# Antibody variants against a putative transposase

The target is a putative transposase from Gammaproteobacteria, possibly a single domain of it. Its site consists mostly of helical surface and adjoining loops, mixing nonpolar and charged side chains.

Target sequence: MTRFAERFLEKGRDEGREEGIGQGEARVLLRQLTLKFGPLPDPVRARIESADADTLLRWSERVLTADQLEDVLGA

Starting antibody Fv: VH: EVQLVQSGAEVKKPGASVKVSCKASGYTFTGYAMHWVRQAPGQGLEWIGYISPDSGTATYRRKFQGRVTMTADTSTSTVYMELSSLRSEDTAVYYCARLPEETLAIHYWGQGTLVTVSS VL: DVQVTQSPSSLSASVGDRVTITCRSSQSVLDSLGISLLSWYLHKPGKAPQLLIYEASKRASGVPDRFSGSGSGTDFTLTISSLQPEDFATYYCQQTYYSPWTFGQGTKVEIK

Folding the sequences together gives this model.
């Protein structure tokens, strides 16, 4: 019982932290892309706003070396 | 220090073209898109479009599509905006502009270039 | 295109007056992260525009405390708490959430 409650609370913190990271990463990525490549088409903004944290991290790493927007958001 | 320095005033006849330059300094030129904004006498600010100097890709507001061309020369850190088939309503001050790193708003502006189209 | 409409188109005021200018966007500019992408600018003839407020309520660097912004989504207000001689200018709001980015038509603040 005590062990079960501890696991439940830990899972709640982990999920909240992951969701917060994804929201922060989306905002940072949107800003970086707009600064470098200009205003994003509305569908592209929507795609970034709905992406999961792992995808956002992968895209954010590509921004460092990409020459064009398509190089960041491709497969 | 970010600086955007534009070419001087121009006087043109209707039907001609004008090419305005904007030389950037104080930052990594290819890392930031350059925007263009104009203001006609007695009118408000109007966003024209932007160019990504890294890719050379530009996007224009629909009303300017087909008459505006933006280019970049990375060797001189200079962007150009060319407006063709000029009309009297194109008389305006034209600004190049860049966003700051912290938000989606225009903080850095060139000094402006007056283009006068007189019939 | 998202239209952004300011009110009033012009006003006359004296030094020391409290001035309010409103801006209405035809669509909400509140993003999924709770940020309203609306900015305010000051523009004087012969000078480049100056950014005053970004993200609805944040003052840009070097902008005096008398300038404040409020609102969210579709309705926004710029307030100048005590008008100074250098504040007579034309003010613009701008949305930067939807492409193309669009400015309001401007509000001219004149001395009287």
């Amino acid at each position: 019982m005590t062990r079960f409650a501890e696991r439940f609370l830990e899972k709640g913190r982990d999920e909240g932290r992951e969701e917060g990271i994804g929201q922060g990463e989306a905002r940072v990525l949107l800003r970086q892309l707009t600064l470098k490549f200009g205003p994003l088409p509305d569908p592209v903004r929507a795609r970034i706003e709905s992406a999961d944290a792992d995808t956002l991290l992968r895209w954010s790493e590509r921004v460092l070396t990409a020459d064009q927007l398509e190089d960041v958001l491709g497969a | 220090e970010v600086q955007l320095v534009q070419s001087g005033a121009e006087v043109k006849k209707p039907g001609a073209s004008v090419k305005v330059s904007c030389k950037a300094s104080g930052y990594t030129f290819t890392g930031y898109a350059m925007h263009w904004v104009r203001q006609a006498p007695g009118q408000g600010l109007e966003w024209i479009g932007y160019i990504s100097p890294d890719s050379g890709t530009a996007t224009y507001r629909r009303k300017f599509q087909g008459r505006v061309t933006m280019t970049a020369d990375t060797s001189t850190s200079t962007v150009y905006m060319e407006l063709s088939s000029l009309r009297s309503e194109d008389t305006a001050v034209y600004y190049c502009a860049r966003l700051p790193e912290e938000t989606l708003a225009i903080h850095y502006w060139g000094q402006g270039t007056l283009v006068t189209v007189s019939s | 295109d998202v239209q952004v409409t300011q009110s009033p188109s012009s006003l006359s005021a004296s030094v020391g007056d409290r001035v309010t200018i409103t801006c209405r966007s035809s669509q909400s500019v509140l993003d999924s992260l709770g940020i309203s992408l609306l900015s305010w600018y000051l523009h004087k003839p012969g000078k480049a525009p100056q950014l005053l407020i970004y993200e609805a309520s944040k003052r840009a660097s070097g902008v005096p405390d008398r300038f404040s912004g409020s609102g969210s989504g579709t309705d926004f207000t710029l307030t100048i708490s005590s008008l100074q001689p250098e504040d007579f200018a034309t003010y613009y709001c701008q949305q930067t959430y939807y492409s193309p980015w669009t400015f309001g038509q401007g509000t001219k603040v004149e001395i009287k």

Every structure and binding outcome here is computed by a prediction model, and none is measured. Numbering is sequential along each chain. Antibody residues are marked heavy or light, and unmarked residues belong to the target.

## Heavy Pro100Ile

Is heavy Pro100Ile predicted to bind better than the starting design? No, it is predicted to be worse. The CDR-H3 proline only grazes Leu35, and the variant has no reliable pose. That slight contact does not explain the loss.

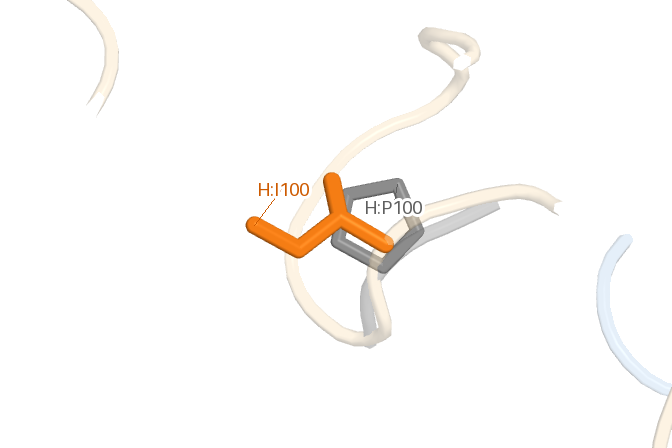
Heavy Pro100Ile, with the old side chain gray and the new one orange; target residues, blue in close-ups, are too distant to appear. Dashes in these pictures mark polar contacts in a single prediction; the text follows the consensus of the predictions, so the two can differ.

## Heavy Ala33Glu

How does heavy Ala33Glu rate as a modification? It is predicted to be very harmful. The CDR-H1 alanine forms a backbone-to-backbone hydrogen bond with Leu35. The variant cannot be placed with confidence, perhaps because such a close approach leaves no room for a longer, charged side chain.

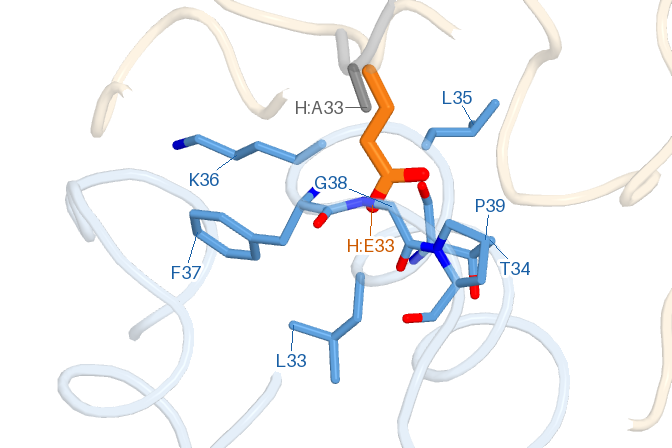
Heavy Ala33Glu, laid onto the earlier pose beside target residues Leu33 through Pro39.

## Light Tyr97Val

Is light Tyr97Val favourable or unfavourable for binding? Unfavourable, by prediction. The CDR-L3 tyrosine rests against Arg45, bonds to it through its own backbone, and hydrogen-bonds to Glu49. The new pose is uncertain, but a short, branched valine may fit this charged patch poorly.

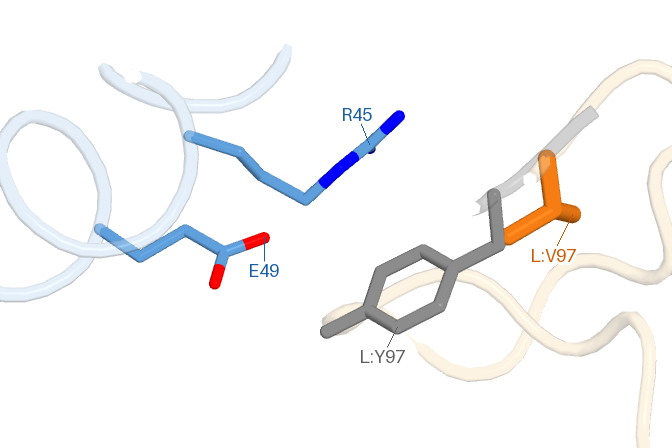
Light Tyr97Val with Arg45 and Glu49.

## Heavy Leu104Lys

Does heavy Leu104Lys strengthen, weaken or preserve binding? It weakens it greatly, by the computed estimate. The CDR-H3 leucine lies against Arg31 and Thr34. No dependable pose emerges with lysine, whose positive charge would plausibly repel Arg31.

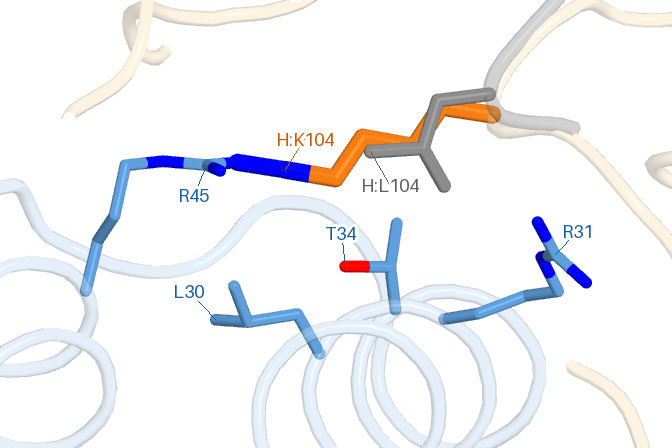
Heavy Leu104Lys with Leu30, Arg31, Thr34 and Arg45.

## Heavy Glu101Ala/light Tyr97Asp/light Ser99Arg

Do these substitutions impair binding? Yes, predicted binding is severely impaired. The original CDR-H3 and CDR-L3 residues use their backbones to hydrogen-bond to Arg31, Arg45 and Asp42, respectively. The variant has no trustworthy pose. Light Asp97 may repel Glu49, though no substitution can be singled out.

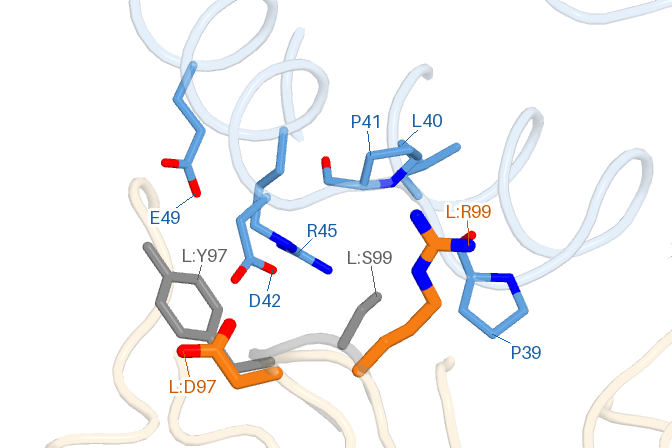
Light Tyr97Asp/Ser99Arg, laid onto the earlier pose near Pro39, Asp42, Arg45 and Glu49.

## Heavy Tyr50Ile

Is heavy Tyr50Ile predicted to give the better binder? No, a far worse one. The CDR-H2 tyrosine covers Phe37, Gly38 and Pro39 and hydrogen-bonds to the Pro39 backbone. Isoleucine leaves the pose unresolved, suggesting that this stretch prefers a flat ring.

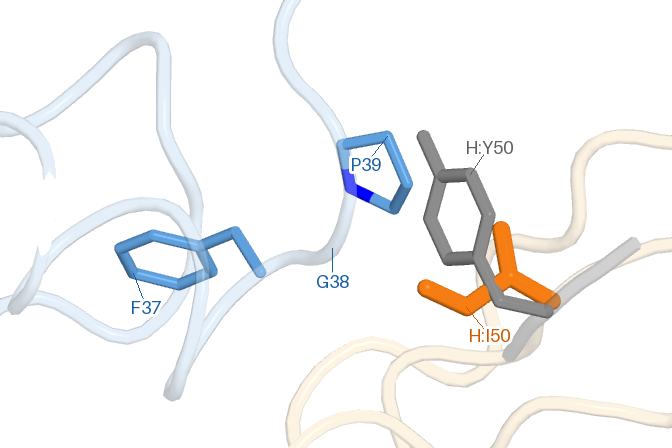
Heavy Tyr50Ile, laid onto the earlier pose beside Phe37, Gly38 and Pro39.

## Heavy Glu101Leu/light Tyr98Lys/light Ser99Ile

How does this combination rate? Most likely harmful, the prediction says. Heavy Glu101 contacts Arg31 and Leu35, while in CDR-L3 light Tyr98 brushes Asp42 and the light Ser99 backbone bonds to it. Without a reliable new pose, the cause remains open.

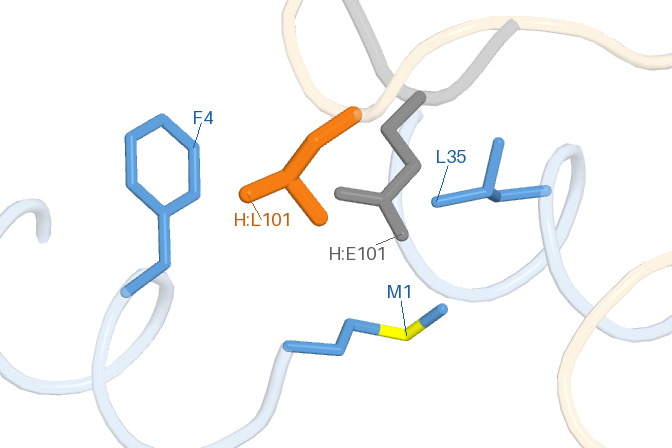
Heavy Glu101Leu with Met1, Phe4 and Leu35.

## Heavy Thr103Ser

Is heavy Thr103Ser favourable or unfavourable? Neither; it looks neutral in the model. The CDR-H3 threonine skims Arg31, and serine skims both Arg31 and Leu35, so the methyl group seems dispensable. The starting design remains the best design so far.

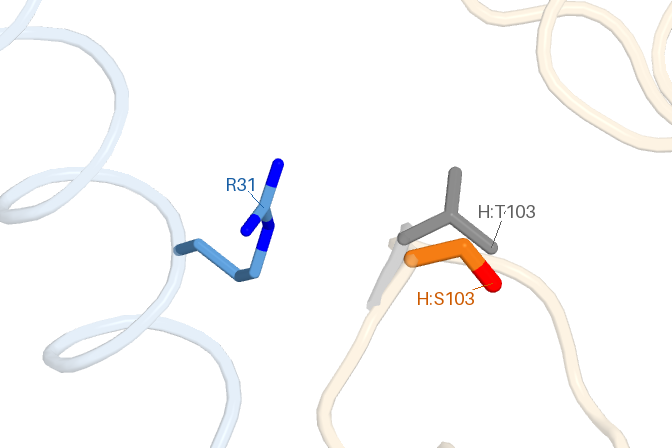
Heavy Thr103Ser with Arg31.

## Heavy Asp54Gly/light Leu33Phe

Does this pair strengthen, weaken or preserve binding? It strengthens predicted binding greatly. In CDR-H2, glycine removes a negative charge close to Asp67. In CDR-L1, phenylalanine keeps leucine's contacts with Gln23 and Arg27 and extends along the helix to Ala26 and Leu30.

Elsewhere, heavy Ala33 gains a backbone bond with Lys36, and light Ser32 replaces light Tyr97 as the hydrogen-bond partner of Glu49. Less repulsion and broader packing may both help, though their shares are unknown. Both substitutions are carried forward.

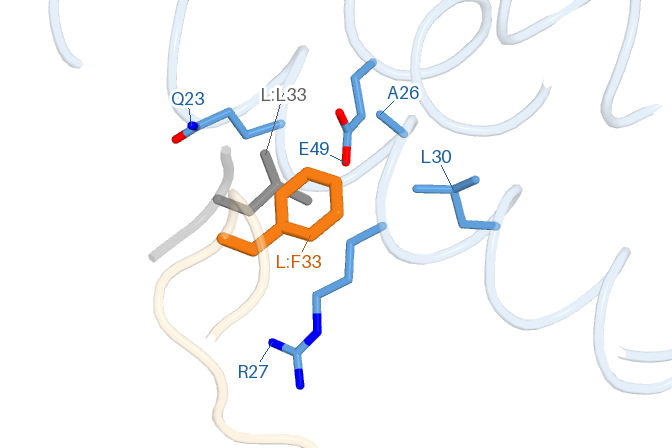
Light Leu33Phe with Gln23, Ala26, Arg27, Leu30 and Glu49.

## Heavy Pro100Ser

Does heavy Pro100Ser impair binding? No, it improves predicted binding. Serine, like proline, hardly meets Leu35, but heavy Glu101 and heavy Leu104 gain packing against that residue, and light Glu55 gains a salt bridge with Arg31. A small, flexible residue may let CDR-H3 settle in a way bulky isoleucine does not. The serine is kept.

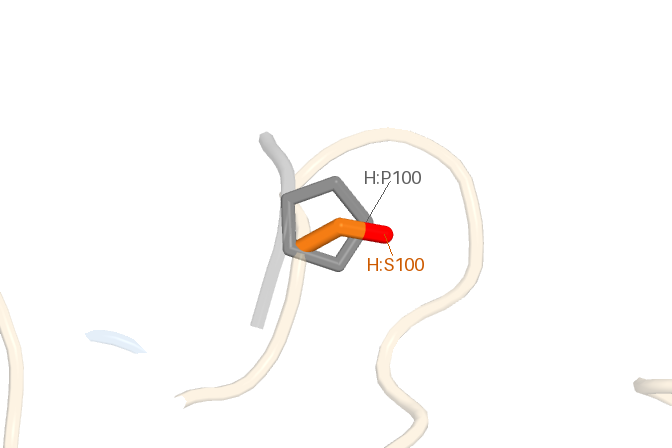
Heavy Pro100Ser, with no target residue near enough to draw.

## Heavy Glu101Tyr/heavy Leu104His/light Ser32Trp

Is this variant predicted to beat the best design so far? No, it is predicted to be far worse. Heavy Tyr101 retains Leu35, but both it and heavy Glu102 lose backbone bonds to Arg31. Heavy His104 hydrogen-bonds to Arg31 while giving up Thr34. In CDR-L1, light Trp32 trades a hydrogen bond to Glu49 for packing against Gln23 and Glu49. The new contacts apparently fail to repay the losses.

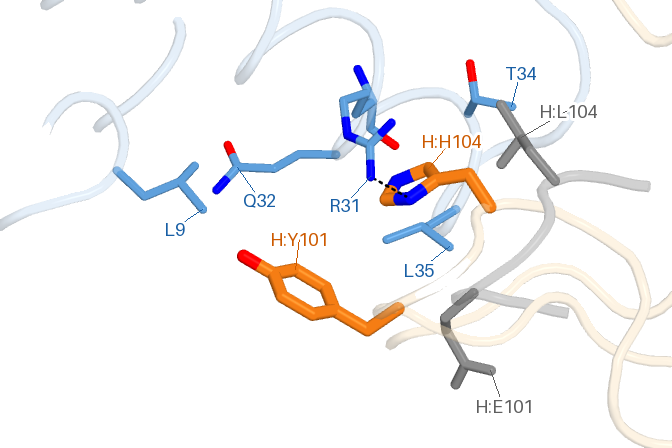
Heavy Glu101Tyr/Leu104His with Arg31, Thr34 and Leu35.

## Heavy Leu99Tyr

How does heavy Leu99Tyr rate? Its expected effect is neutral. At this CDR-H3 position, tyrosine meets Leu35 more faintly than leucine does. Heavy His35 and heavy Glu101 lose packing against Pro39 and Leu35, respectively, and heavy Tyr50 loses its hydrogen bond. Light Ser99 gains contact with Pro39, perhaps compensating in part. Leucine stays.

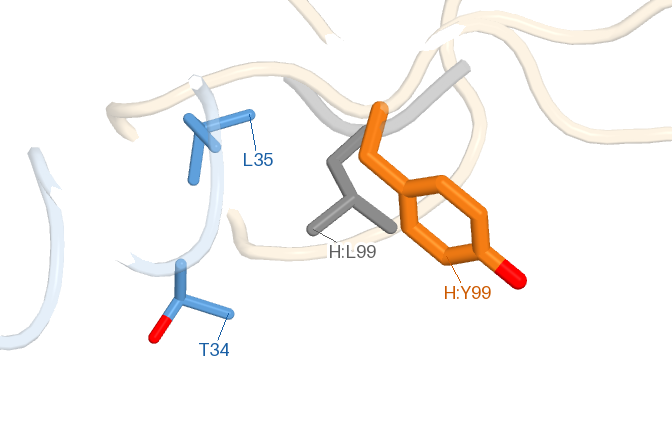
Heavy Leu99Tyr with Thr34 and Leu35.

## Heavy Gly31Leu/heavy Ser52Asp/light Glu55Ile

Is this set favourable or unfavourable? Strongly unfavourable, as modelled. Heavy Leu31 in CDR-H1, like glycine, only brushes Leu35 and Lys36. Heavy Asp52 in CDR-H2 stays against Phe37 but loses serine's bond to the Lys36 backbone. Light Ile55 in CDR-L2 forfeits salt bridges with Arg27 and Arg31. These polar losses are likely causes, though neither is isolated.

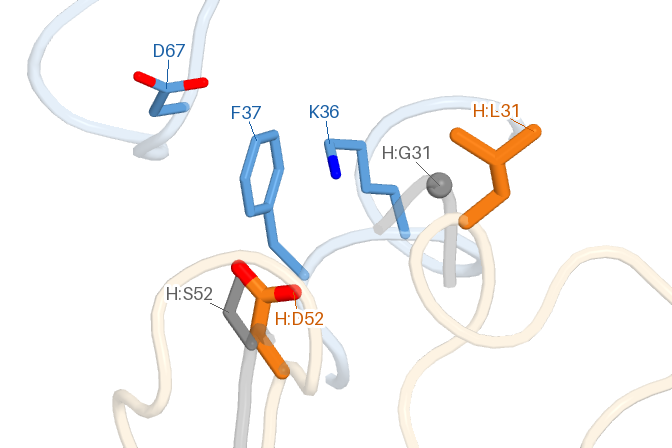
Heavy Gly31Leu/Ser52Asp with Lys36, Phe37 and Asp67.

## Heavy Gly31Met/heavy Tyr50Phe/light Tyr97Gln

Does this variant strengthen, weaken or preserve binding? It strengthens it, by the computed estimate. The long, flexible heavy Met31 packs against Lys36 and Leu64, which glycine cannot do. Heavy Phe50 lacks the hydroxyl that bonds to Pro39 but still covers Phe37 through Pro39. Light Gln97 keeps only a faint contact with Arg45, and light Trp101 loses Thr34.

Methionine's added packing may outweigh the losses, but credit belongs to the set. All three substitutions join the best design so far.

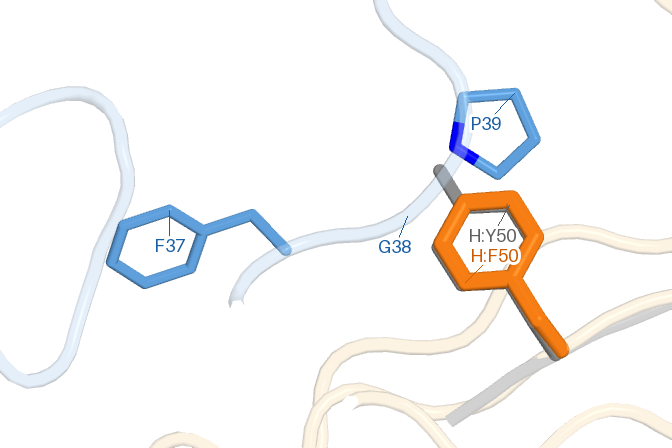
Heavy Tyr50Phe with Phe37, Gly38 and Pro39.

## Light Phe33Lys/Trp101Phe

Does light Phe33Lys/Trp101Phe impair binding? Yes, binding is predicted to suffer. Lysine gives up Gln23, Ala26 and Leu30, instead contacting Glu19 and forming a salt bridge with Glu15 while lying against the like-charged Arg27. Light Ser32 also loses its bond to Glu49. In CDR-L3, light Phe101 retains Pro39, so the lysine seems the likelier cause.

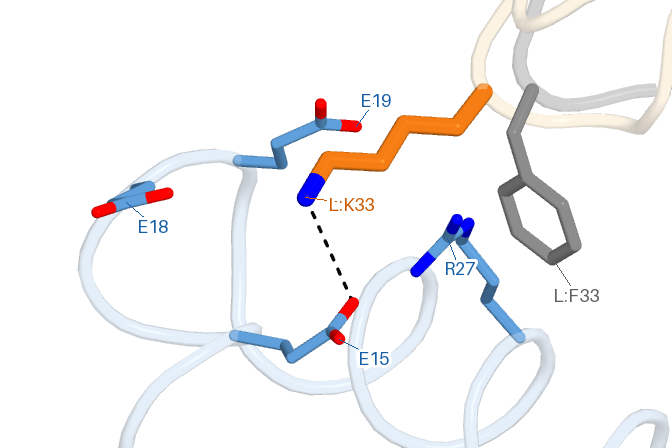
Light Phe33Lys, with the old binder laid onto the new pose near Glu15, Glu18, Glu19 and Arg27.

## Heavy Ser52Val/heavy Leu99Trp/light Ile35Gln

Is this variant predicted to be the better binder? No, it is predicted to be worse. Valine keeps Phe37 but has no hydroxyl for the Lys36 backbone. Tryptophan reaches Thr34 as well as Leu35, while heavy Leu104 loses Thr34 and heavy Glu101 and heavy Glu102 lose their backbone bonds to Arg31. Light position 35 in CDR-L1 grazes Arg27 either way. The lost hydrogen bonds may outweigh the added packing.

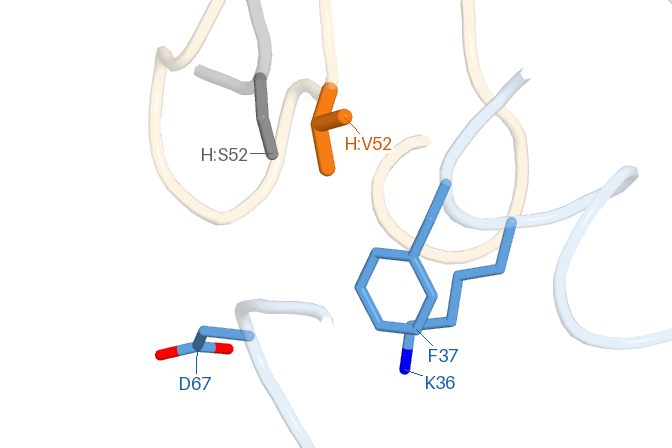
Heavy Ser52Val with Lys36, Phe37 and Asp67.

## Heavy Phe50Ile/heavy Leu104His/light Gln97Tyr

How do these substitutions rate? Harmful, most likely, according to the model. Isoleucine loses Phe37. Histidine again hydrogen-bonds to Arg31 and loses Thr34, and the backbone bonds from heavy Glu101 and heavy Glu102 to Arg31 disappear. Tyrosine restores packing and a backbone bond with Arg45, but this and gains elsewhere appear insufficient.

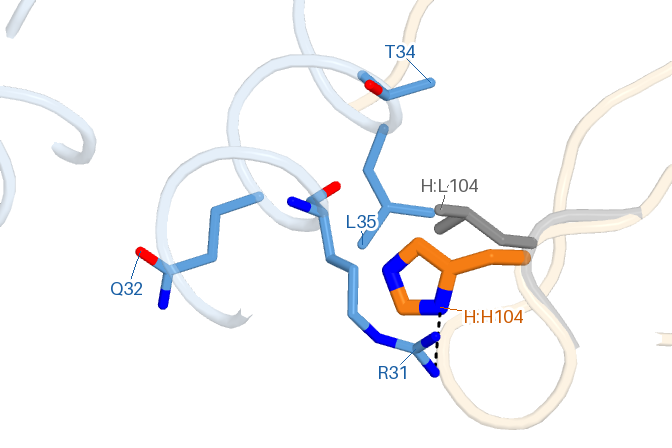
Heavy Leu104His with Arg31, Gln32, Thr34 and Leu35.

## Heavy Glu101Asp/light Tyr98Asp/light Ser99Pro

Is this combination favourable or unfavourable? Neither; predicted binding is about the same. Heavy Asp101 preserves the backbone bond to Arg31 and contact with Leu35. Light Asp98 turns a faint contact with Asp42 into a meeting of like charges, while light Pro99 fits more closely against Pro39 than serine does. These effects may cancel, and the set is not carried forward.

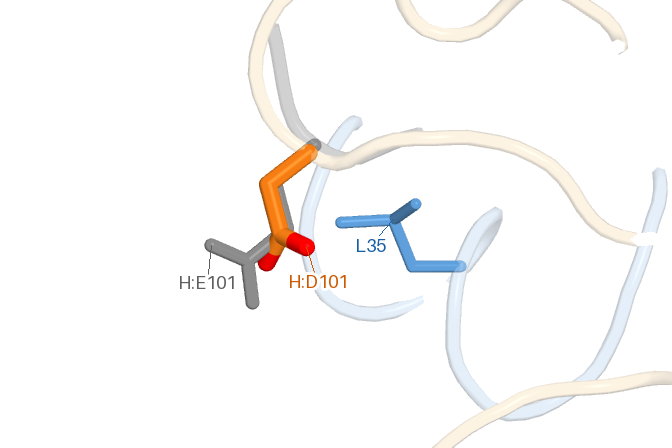
Heavy Glu101Asp with Leu35.

## The design and its interface

The best design overall carries heavy Gly31Met/Tyr50Phe/Asp54Gly/Pro100Ser and light Leu33Phe/Tyr97Gln. It is predicted to bind far better than the start, with a confidently modelled interface.

Final sequence: VH: EVQLVQSGAEVKKPGASVKVSCKASGYTFTMYAMHWVRQAPGQGLEWIGFISPGSGTATYRRKFQGRVTMTADTSTSTVYMELSSLRSEDTAVYYCARLSEETLAIHYWGQGTLVTVSS VL: DVQVTQSPSSLSASVGDRVTITCRSSQSVLDSFGISLLSWYLHKPGKAPQLLIYEASKRASGVPDRFSGSGSGTDFTLTISSLQPEDFATYYCQQTQYSPWTFGQGTKVEIK

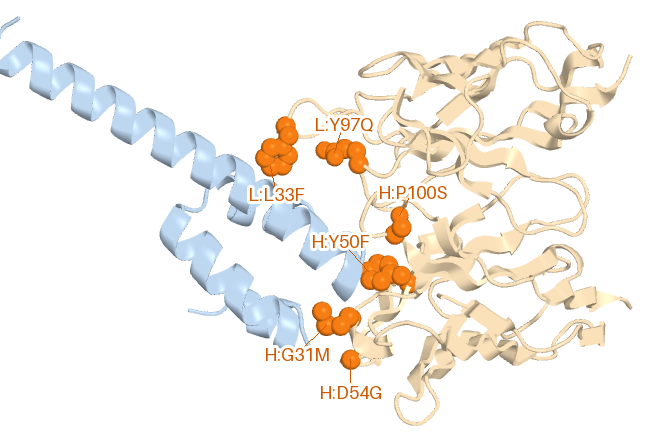
The whole final complex, with the target pale blue, the binder pale orange and side chains that differ from the start as orange spheres.

The predictions favour a close fit from Arg31 to Pro39. A small heavy Ala33 pairs its backbone with Leu35 and Lys36, heavy Ser52 offers a hydroxyl to the Lys36 backbone, and an aromatic ring at heavy 50 covers Phe37 through Pro39, apparently without needing a hydroxyl. In CDR-H3, they favour a small serine at heavy 100, backbone bonds to Arg31 from heavy 101 and 102, and nonpolar leucine at heavy 104.

Around this core, the preferred design has an aromatic light 33 against the helix, an acidic light 55 facing Arg27 and Arg31, light Ser32 bonding to Glu49, heavy Met31 reaching Leu64, and no acid at heavy 54 near Asp67. These preferences are less certain because they come from combined substitutions.

The predictions argue against a long, charged side chain at heavy 33, isoleucine at heavy 50 or 100, valine at light 97, and lysine beside the target's Arg27 or Arg31. They also tend to disfavour new contacts that come at the cost of the backbone hydrogen bonds around Arg31 and Lys36.